# Designing a minibinder against the HEVGH site of a Thermoplasmata peptidase

E124 is the most distinctive residue of this site. With H123 and H127, it belongs to an HExxH motif, the signature of many zinc-dependent peptidases. The target is a peptidase from Thermoplasmata, and the sequence used may be one domain of it.

Target: MKNSSSKLFSIEIFYHQVNEEVVQVVENALTNEYSDVLNVIVGGELALPGGTYDPSRRQYNAEGLLRYLLSRRNVDIMLWVVGEDLYVPGMNFVFGYAMYYKGAVLSIYRLPSWELMGKEAVHEVGHVLGLKHCRNRCVMRFSNTLWEAKMKPSHLCMSCKRKIKSLKGC

The binder is a 78-residue minibinder, and the designs below are built from this one.

Starting design: MREDVALSGVGGYRNAQGLRLFVRDDELVLERDGRRAAYPAEDPDEAIEALFAIGEFMEENPDLSFDEIVEAIEEYFE

Computed backbone of the complex, before any changes:
Amino acid sequence: MKNSSSKLFSIEIFYHQVNEEVVQVVENALTNEYSDVLNVIVGGELALPGGTYDPSRRQYNAEGLLRYLLSRRNVDIMLWVVGEDLYVPGMNFVFGYAMYYKGAVLSIYRLPSWELMGKEAVHEVGHVLGLKHCRNRCVMRFSNTLWEAKMKPSHLCMSCKRKIKSLKGC
Amino acid sequence: MREDVALSGVGGYRNAQGLRLFVRDDELVLERDGRRAAYPAEDPDEAIEALFAIGEFMEENPDLSFDEIVEAIEEYFE
Repeated sequence: MKNSSSKLFSIEIFYHQVNEEVVQVVENALTNEYSDVLNVIVGGELALPGGTYDPSRRQYNAEGLLRYLLSRRNVDIMLWVVGEDLYVPGMNFVFGYAMYYKGAVLSIYRLPSWELMGKEAVHEVGHVLGLKHCRNRCVMRFSNTLWEAKMKPSHLCMSCKRKIKSLKGC
Repeated sequence: MREDVALSGVGGYRNAQGLRLFVRDDELVLERDGRRAAYPAEDPDEAIEALFAIGEFMEENPDLSFDEIVEAIEEYFE
């Protein structure tokens, strides 16, 4: 299929309990990595639905948050960056939870630096664009700990970049 | 694990008995008090899928022993 548009997917980004410096870091990181495939739309503040909170954990259910986010979908894909801690059943916590080709929720609650917040945003959006975890030196490497997240690159490897560029050809 | 989703940056699973389940170097690892069992996966997503499935199983069955969880992991990878 050939289309002269070099069509960009629109990603709408929502925030909750995230200061303006972090918003800028996230948006810059996404633009720097994905400008060939994404057009970023600022969605603004989106408060967390109370029904997803588990008081015994003091955490929000990431599956429920993603479902809520996607119920509001107006564009190709979505990202929700939140300042609260997240879980899914069977895990003590997660940084993020993504549905391929639809959207993701990312928590910055456990991320101690702006660099990590930008890096993990690139990672989550990589999943939304269809990338699985990668064995190369790549931002898509799985991180079990903050140390592992700090040590991985902030950018896609060439294999993952090639996969993302194939989306433009559609 | 839901086929159309991915997890990022998970803390693994630790129960009240001190059993810990996590992924490292594309292996699913079960540990307790220095005892360790490790199960290589074919790729990182398989290891994470196993972590999610076994972690949920451990959460639903909080009294399982190390050896009982090893049996569940072995069944998962067959």

All structures and binding effects described here are calculated, not measured, and whether any of these designs really binds is unknown.

In the starting model, strand 1 of the binder (around D4 to S8) lies along the target strand F95 to M99 and reaches Y100. Binder S8 hydrogen-bonds to target H123 and E124, and binder A6 sits against H127. The loop from G9 to G12 continues the backbone pairing along target residues N92 to F95. Helix 1 of the binder covers a second surface: its P44, D45 and I48 lie near target K132, H133, R135 and F142, while L51, F52 and E59 face V88, G90, M91 and R57.

Each design below is made from the best design so far and compared with it. At first, that is the starting design.

## 1. D26S

D26 lies in a binder loop, where its negative charge forms a salt bridge with target R135. The mutation puts a small, uncharged serine there. Predicted affinity stays about the same, and the best design so far is unchanged. S26 has only slight contact with R135, so the salt bridge is gone. Its loss without a predicted penalty suggests that this charge pair contributes little.

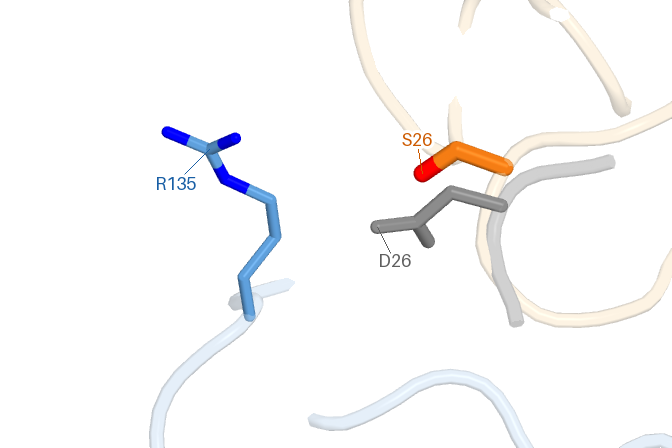
D26S in the binder, drawn with target R135; the old side chain is gray, the new one orange and the target blue. Only one of the repeated predictions is pictured each time, with dashes for its possible hydrogen bonds; the description keeps to bonds found in a majority of the models.

## 2. A6F

A6 sits in strand 1. Its backbone pairs with the backbone of target A98, and its small side chain rests against Y100 and H127. The mutation replaces it with a large aromatic. A6F is predicted to impair binding, and it is not kept. The model gives no reliable placement for F6, so its new contacts cannot be read. A likely reason is size: phenylalanine needs much more room than alanine beside Y100 and H127.

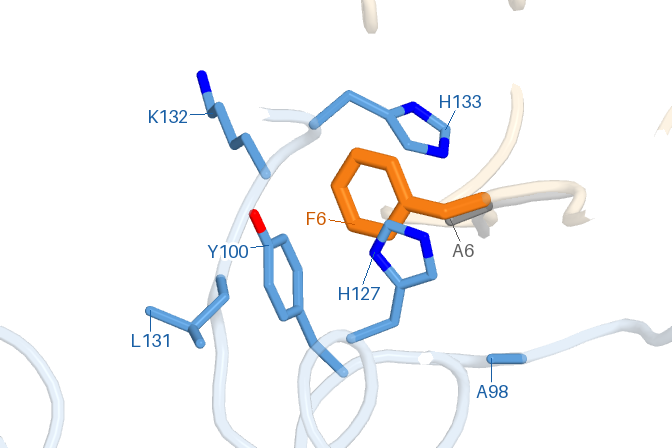
A6F in strand 1 of the binder, with target residues A98, Y100, H127, L131, K132 and H133.

## 3. G11S and P44L

Two mutations come together here. G11, in the loop after strand 1, pairs through its backbone with target F93. P44, at the start of helix 1, lies against target R135. Predicted affinity falls, and neither mutation is carried forward. The interface is not modelled with confidence, so the contacts of S11 and L44 remain unknown. Nothing here separates the effect of the loop mutation from that of the helix mutation.

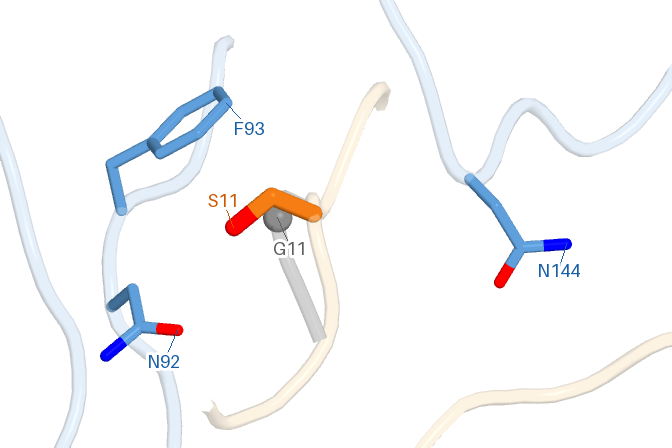
G11S in the binder loop, with target residues N92, F93 and N144.

## 4. G9A

G9 opens the same loop, and its backbone pairs with that of target F95. The mutation adds a single methyl group. No real change in binding is predicted, so the best design so far stands. A9 makes slight contact with M91, V94, F95, F142 and S143, while the backbone pairing with F95 no longer appears in the model. The added methyl is small, which may be why it is tolerated.

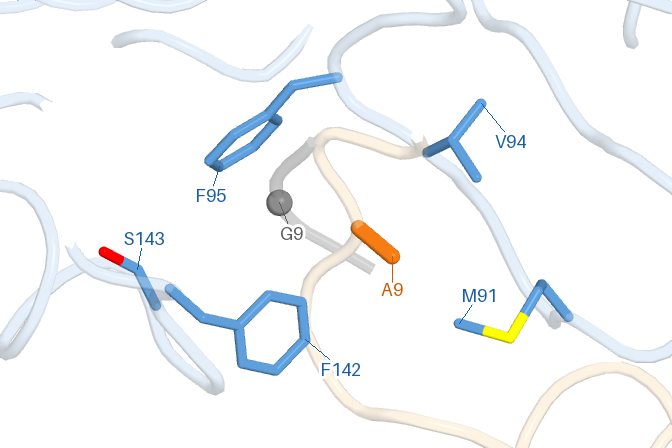
G9A in the binder loop, with target residues M91, V94, F95, F142 and S143.

## 5. L51F and F52E

These neighbors sit in helix 1. L51 lies against target M91, and F52 against V88. One mutation enlarges a nonpolar side chain; the other swaps an aromatic ring for a negative charge. Together they are predicted to impair binding, and both are dropped. The pose is too uncertain to show what F51 and E52 touch. An acid facing nonpolar V88 is a plausible cause, but the pair does not reveal how much L51F adds.

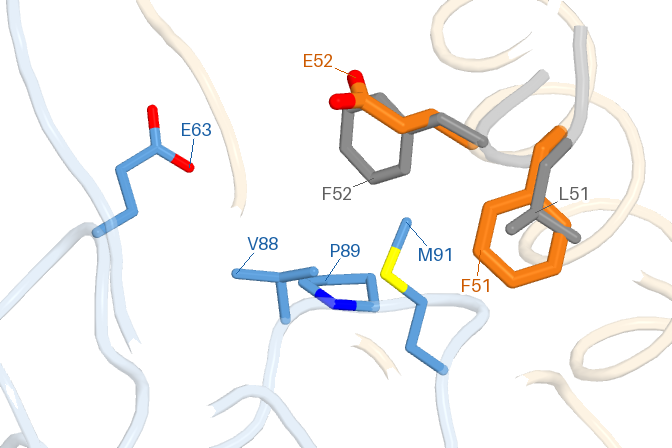
L51F and F52E in helix 1 of the binder, with target residues E63, V88, P89 and M91.

## 6. E3L and I48T

E3, in the loop before strand 1, has only slight contact with target Y100. I48, in helix 1, is nestled against H133 and F142. The pair of mutations makes the first position nonpolar and the second smaller and more polar. Predicted affinity falls, and the best design so far keeps E3 and I48. No dependable contacts can be given for L3 or T48. Losing nonpolar surface beside F142 may contribute, though the two effects are not isolated.

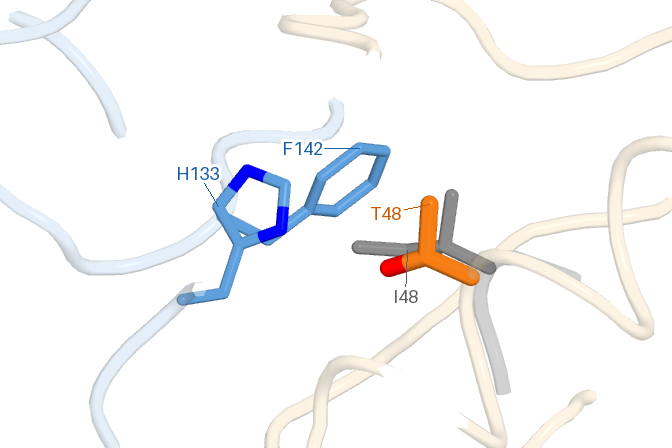
I48T in helix 1 of the binder, with target residues H133 and F142.

## 7. G9M

The loop position G9 is changed again, this time to a long, flexible, nonpolar side chain. In the best design so far, G9 offers only its backbone pairing with target F95. The mutation leaves predicted affinity essentially level, and it is not adopted. M9 keeps the backbone pairing and lies against F95 and S143, while binder D25 gains a salt bridge with target R141. These extra contacts bring no predicted gain, and the model does not show why.

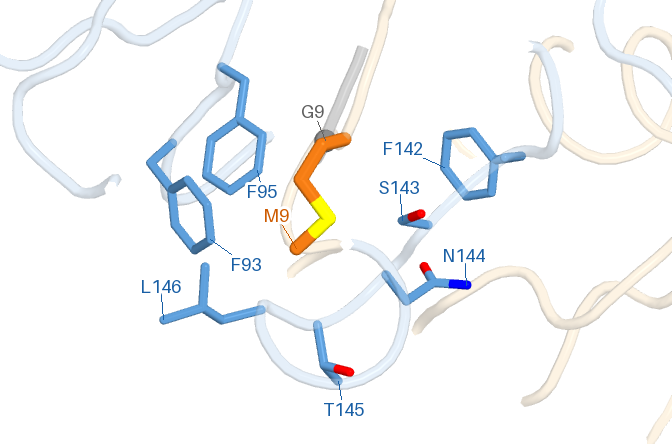
G9M in the binder loop, with target residues F93, F95, F142, S143, N144, T145 and L146.

## 8. R2V

R2 lies near the binder's N-terminus, where its positive charge forms a salt bridge with target E63. The mutation substitutes a shorter, nonpolar valine. Binding is predicted to weaken, so R2 stays. The model does not place V2 convincingly. The simplest inference is electrostatic: valine has no charge to offer E63.

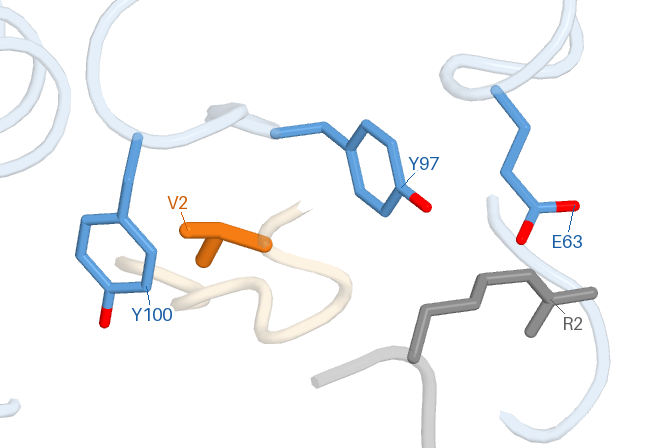
R2V laid onto the earlier design's pose, with target residues E63, Y97 and Y100.

## 9. E56V

E56 is in helix 1 and only grazes target P89 and G90. The mutation exchanges its negative charge for a compact nonpolar side chain. E56V is predicted to improve binding by a large margin, and it becomes part of the best design so far. V56 now sits snugly against P89, although the salt bridge between binder R2 and target E63 is missing from this model. Valine probably suits the nonpolar proline better than a charged glutamate does.

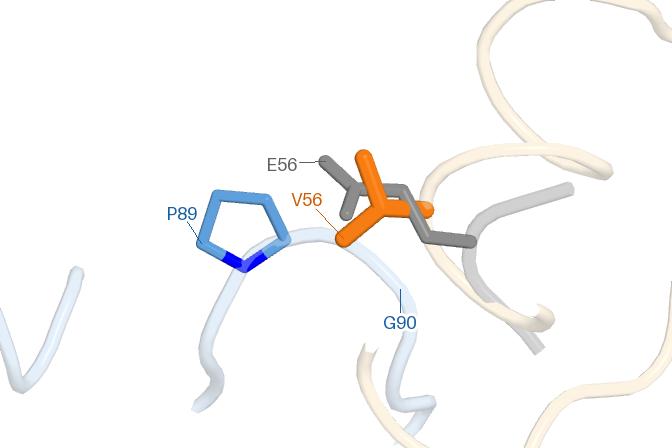
E56V in helix 1 of the binder, with target residues P89 and G90.

## 10. D43I

D43 is in the loop just before helix 1, in slight contact with target R135. The mutation trades its charge for a branched nonpolar side chain. Predicted affinity falls, and D43 is retained. I43 touches R135 just as lightly as D43 did, so the contacts do not explain the result. Losing a negative charge near a positive arginine may play a part.

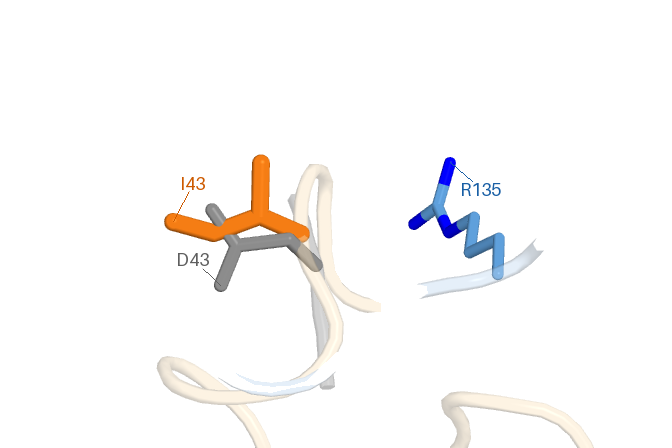
D43I in the loop before helix 1 of the binder, with target residue R135.

## 11. E59A

E59, toward the end of helix 1, forms a salt bridge with target R57, and its side chain also hydrogen-bonds to the backbone of G90. The mutation trims it to a methyl group. A large loss of affinity is predicted, and E59 remains in the best design so far. A59 keeps only a faint contact with G90. Alanine can form neither the salt bridge nor the side-chain hydrogen bond, which probably accounts for the drop.

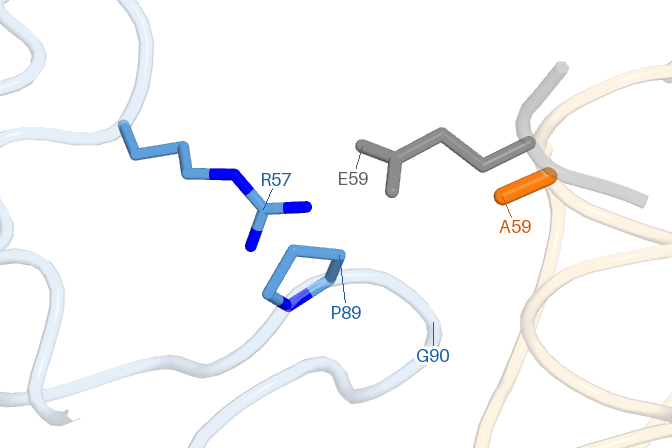
E59A in helix 1 of the binder, with target residues R57, P89 and G90.

## 12. F52W

In the best design so far, F52 of helix 1 lies against target V88 and M91. The mutation replaces one aromatic side chain with a larger one that can also hydrogen-bond. Predicted affinity rises strongly, and W52 is carried forward. It keeps V88 and M91, adds Y97, and its side chain hydrogen-bonds to the backbone of P89. Elsewhere, V5 loses contact with M99 and V10 with V94. The wider aromatic surface and the new hydrogen bond likely outweigh those losses.

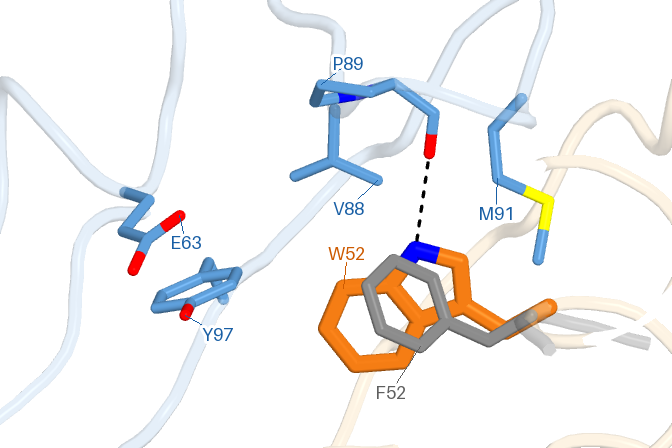
F52W in helix 1 of the binder, with target residues E63, V88, P89, M91 and Y97.

## 13. G55T and V56Q

Both mutations are in helix 1. G55 lightly touches target G90, and V56 lightly touches P89 and G90. Here each becomes a polar side chain. The pair is predicted to impair binding severely, and the best design so far keeps G55 and V56. T55 gains a side-chain hydrogen bond to the backbone of G90, whereas Q56 has the same slight contacts as V56. Binder V5 regains M99 and E59 settles against G90, but Y13 loses M91. Polar glutamine beside P89 may be part of the problem; the two effects cannot be separated.

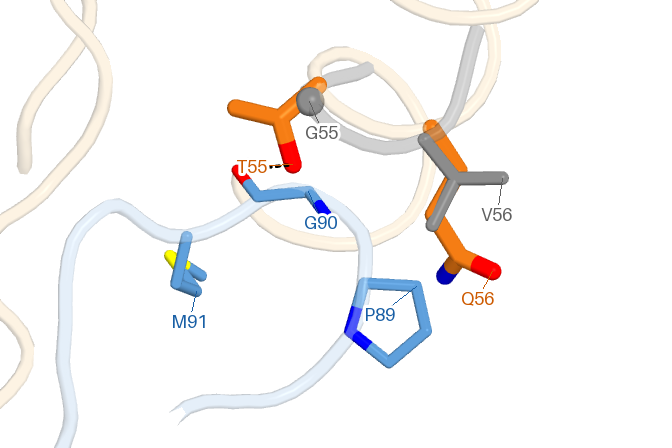
G55T and V56Q in helix 1 of the binder, with target residues P89, G90 and M91.

## 14. R14T and P44V

R14, in strand 2, hydrogen-bonds to target N92 through its backbone. P44, at the start of helix 1, lies against H133 and R135. The mutations bring in a small polar side chain and a compact nonpolar one. Together they are predicted to improve binding, and both are carried forward. T14 keeps the backbone bond and adds one from its side chain to N92; V44 touches H133 and F142 instead of R135. The backbones of G11 and G12 gain bonds to N92, and that of D25 gains one to N144, while S8 loses H123. The added polar contacts fit the gain, but credit cannot be divided between the mutations.

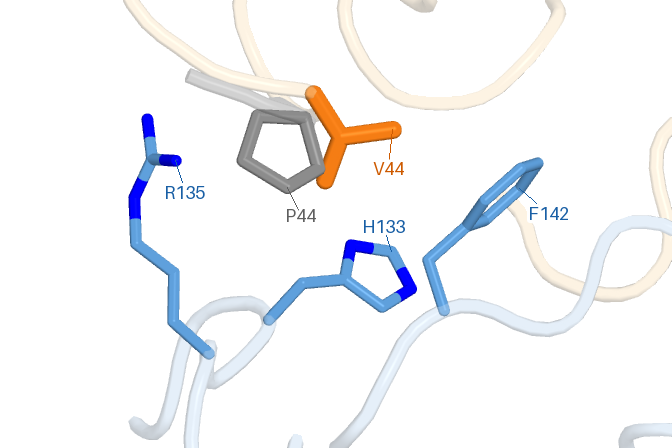
P44V in helix 1 of the binder, with target residues H133, R135 and F142.

## 15. Y13F

Y13 is in strand 2, with its ring against target G90 and M91. The mutation removes only the hydroxyl group. Predicted affinity is practically unmoved, and Y13 stays. F13 rests against the same two residues. The ring probably does most of the work here, since the hydroxyl makes no listed hydrogen bond to the target.

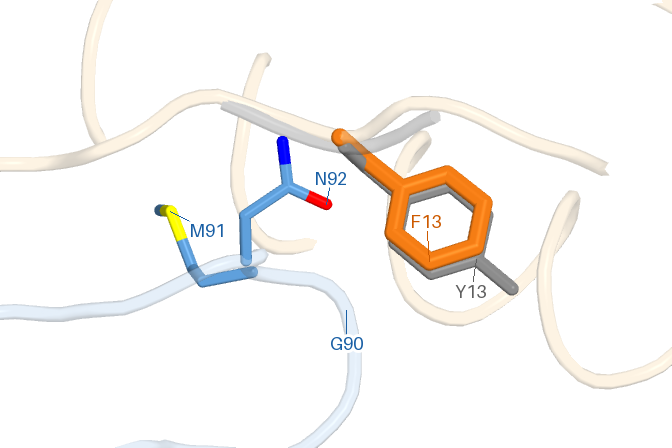
Y13F in strand 2 of the binder, with target residues G90, M91 and N92.

## 16. V44Y

V44, now in the best design so far, lies against target H133 and F142. The mutation introduces a much larger aromatic with a hydroxyl group. It is predicted to impair binding, so V44 is kept. Y44 touches H133, R135 and F142 and hydrogen-bonds to R141, yet binder D25 loses its hydrogen bonds to N144. The larger side chain may gain its own contacts at the expense of those nearby.

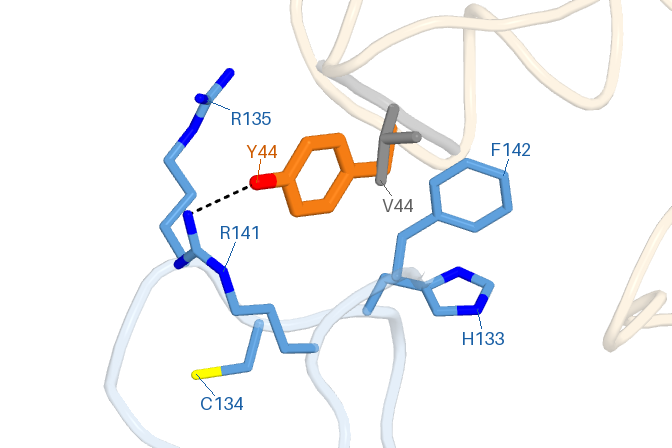
V44Y in helix 1 of the binder, with target residues H133, C134, R135, R141 and F142.

## 17. V5D and G9Y

V5, in strand 1, lies against target Y97, while G9 pairs through its backbone with F95. The mutations place a negative charge in the strand and a bulky aromatic in the loop. Predicted affinity falls sharply, and neither is kept. D5 hydrogen-bonds to Y97 and still touches it; Y9 keeps the backbone pairing and leans on F95 and S143. V10 gains V94, but G11 and G12 lose their backbone bonds to N92, and D25 loses its own to N144. Those losses are consistent with the drop, but do not show which mutation causes it.

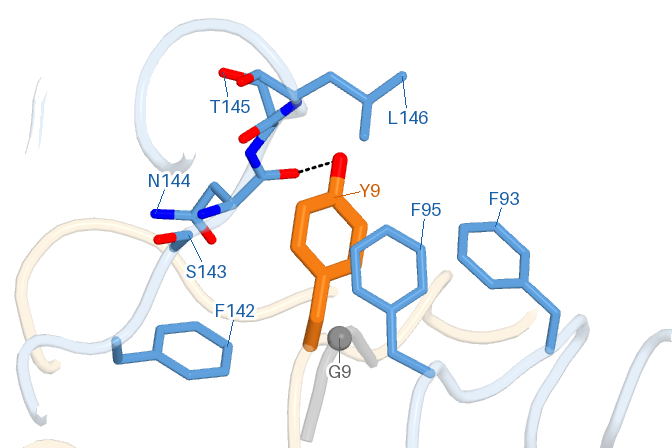
G9Y in the binder loop, with target residues F93, F95, F142, S143, N144, T145 and L146.

## 18. A6E and E59K

A6, in strand 1, pairs with the backbone of target A98 and sits against Y100 and H127. E59, in helix 1, holds R57 by a salt bridge and the backbone of G90 by a hydrogen bond. The mutations add a negative charge at the first position and reverse the charge at the second. The combination is predicted to impair binding, and the best design so far stands. E6 keeps its neighbors and gains a hydrogen bond to Y100. K59 lies against P89 but loses both E59 interactions, and G12 loses a backbone bond to N92. Lysine and R57 are both positive, a likely contributor, though A6E may also matter.

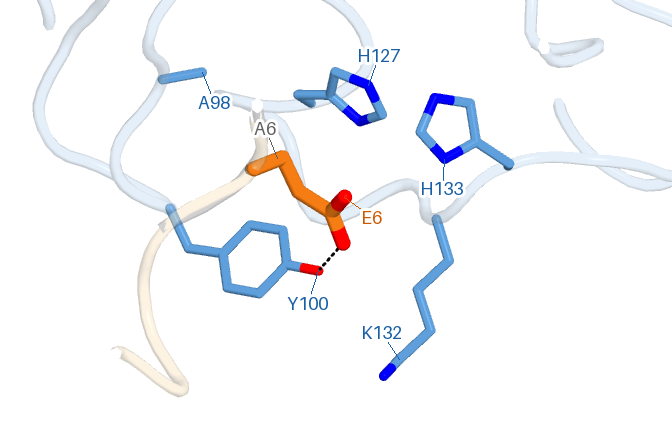
A6E in strand 1 of the binder, with target residues A98, Y100, H127, K132 and H133.

## The best design overall

The best design overall is the one from design 14, carrying R14T, P44V, F52W and E56V. Its predicted affinity is far above that of the starting design, and its interface is modelled with confidence.

Final design: MREDVALSGVGGYTNAQGLRLFVRDDELVLERDGRRAAYPAEDVDEAIEALWAIGVFMEENPDLSFDEIVEAIEEYFE

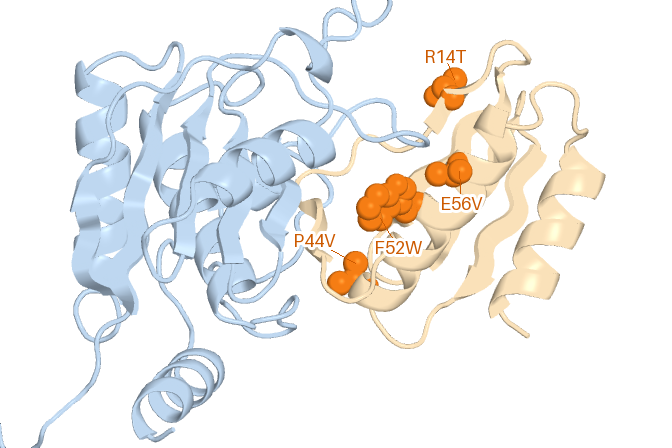
The whole final complex, with the target pale blue, the binder pale orange and the side chains that differ from the start shown as orange spheres.

## What this target wants from a binder

The predictions favor a binder that pairs a strand with target residues F95 to Y100 and lays a helix over V88 to M91, H133 and F142. On the helix, position 52 wants a large aromatic: tryptophan does best, reaching V88, M91, Y97 and the backbone of P89. Position 56 favors compact, nonpolar valine beside P89 over glutamate; glutamine also fares badly, though only tested alongside G55T. Position 59 wants glutamate for R57 and G90. Alanine is strongly disfavored, and lysine appears in a losing pair.

Position 44 suits valine near H133 and F142, with tyrosine predicted to be worse. Valine's own share of its gain is unproven because it arrived with R14T, just as leucine's loss there is shared with G11S. I48 is best left nonpolar, on the weaker evidence of a paired mutation.

On the strand, position 6 favors alanine. Phenylalanine is predicted to hurt, and glutamate does no better in a pair. R2 is worth keeping opposite E63, although its salt bridge is absent from one much improved model. Position 9 tolerates alanine or methionine without gain, while tyrosine there is unresolved. Position 13 needs its aromatic ring more than its hydroxyl.

Not every charge near R135 counts equally: D26 appears dispensable, while D43 does not, for reasons the contacts leave open. The main things to avoid are losing the acid opposite R57, putting polar or charged groups against V88 and P89, and counting new contacts as gains when neighboring ones are lost.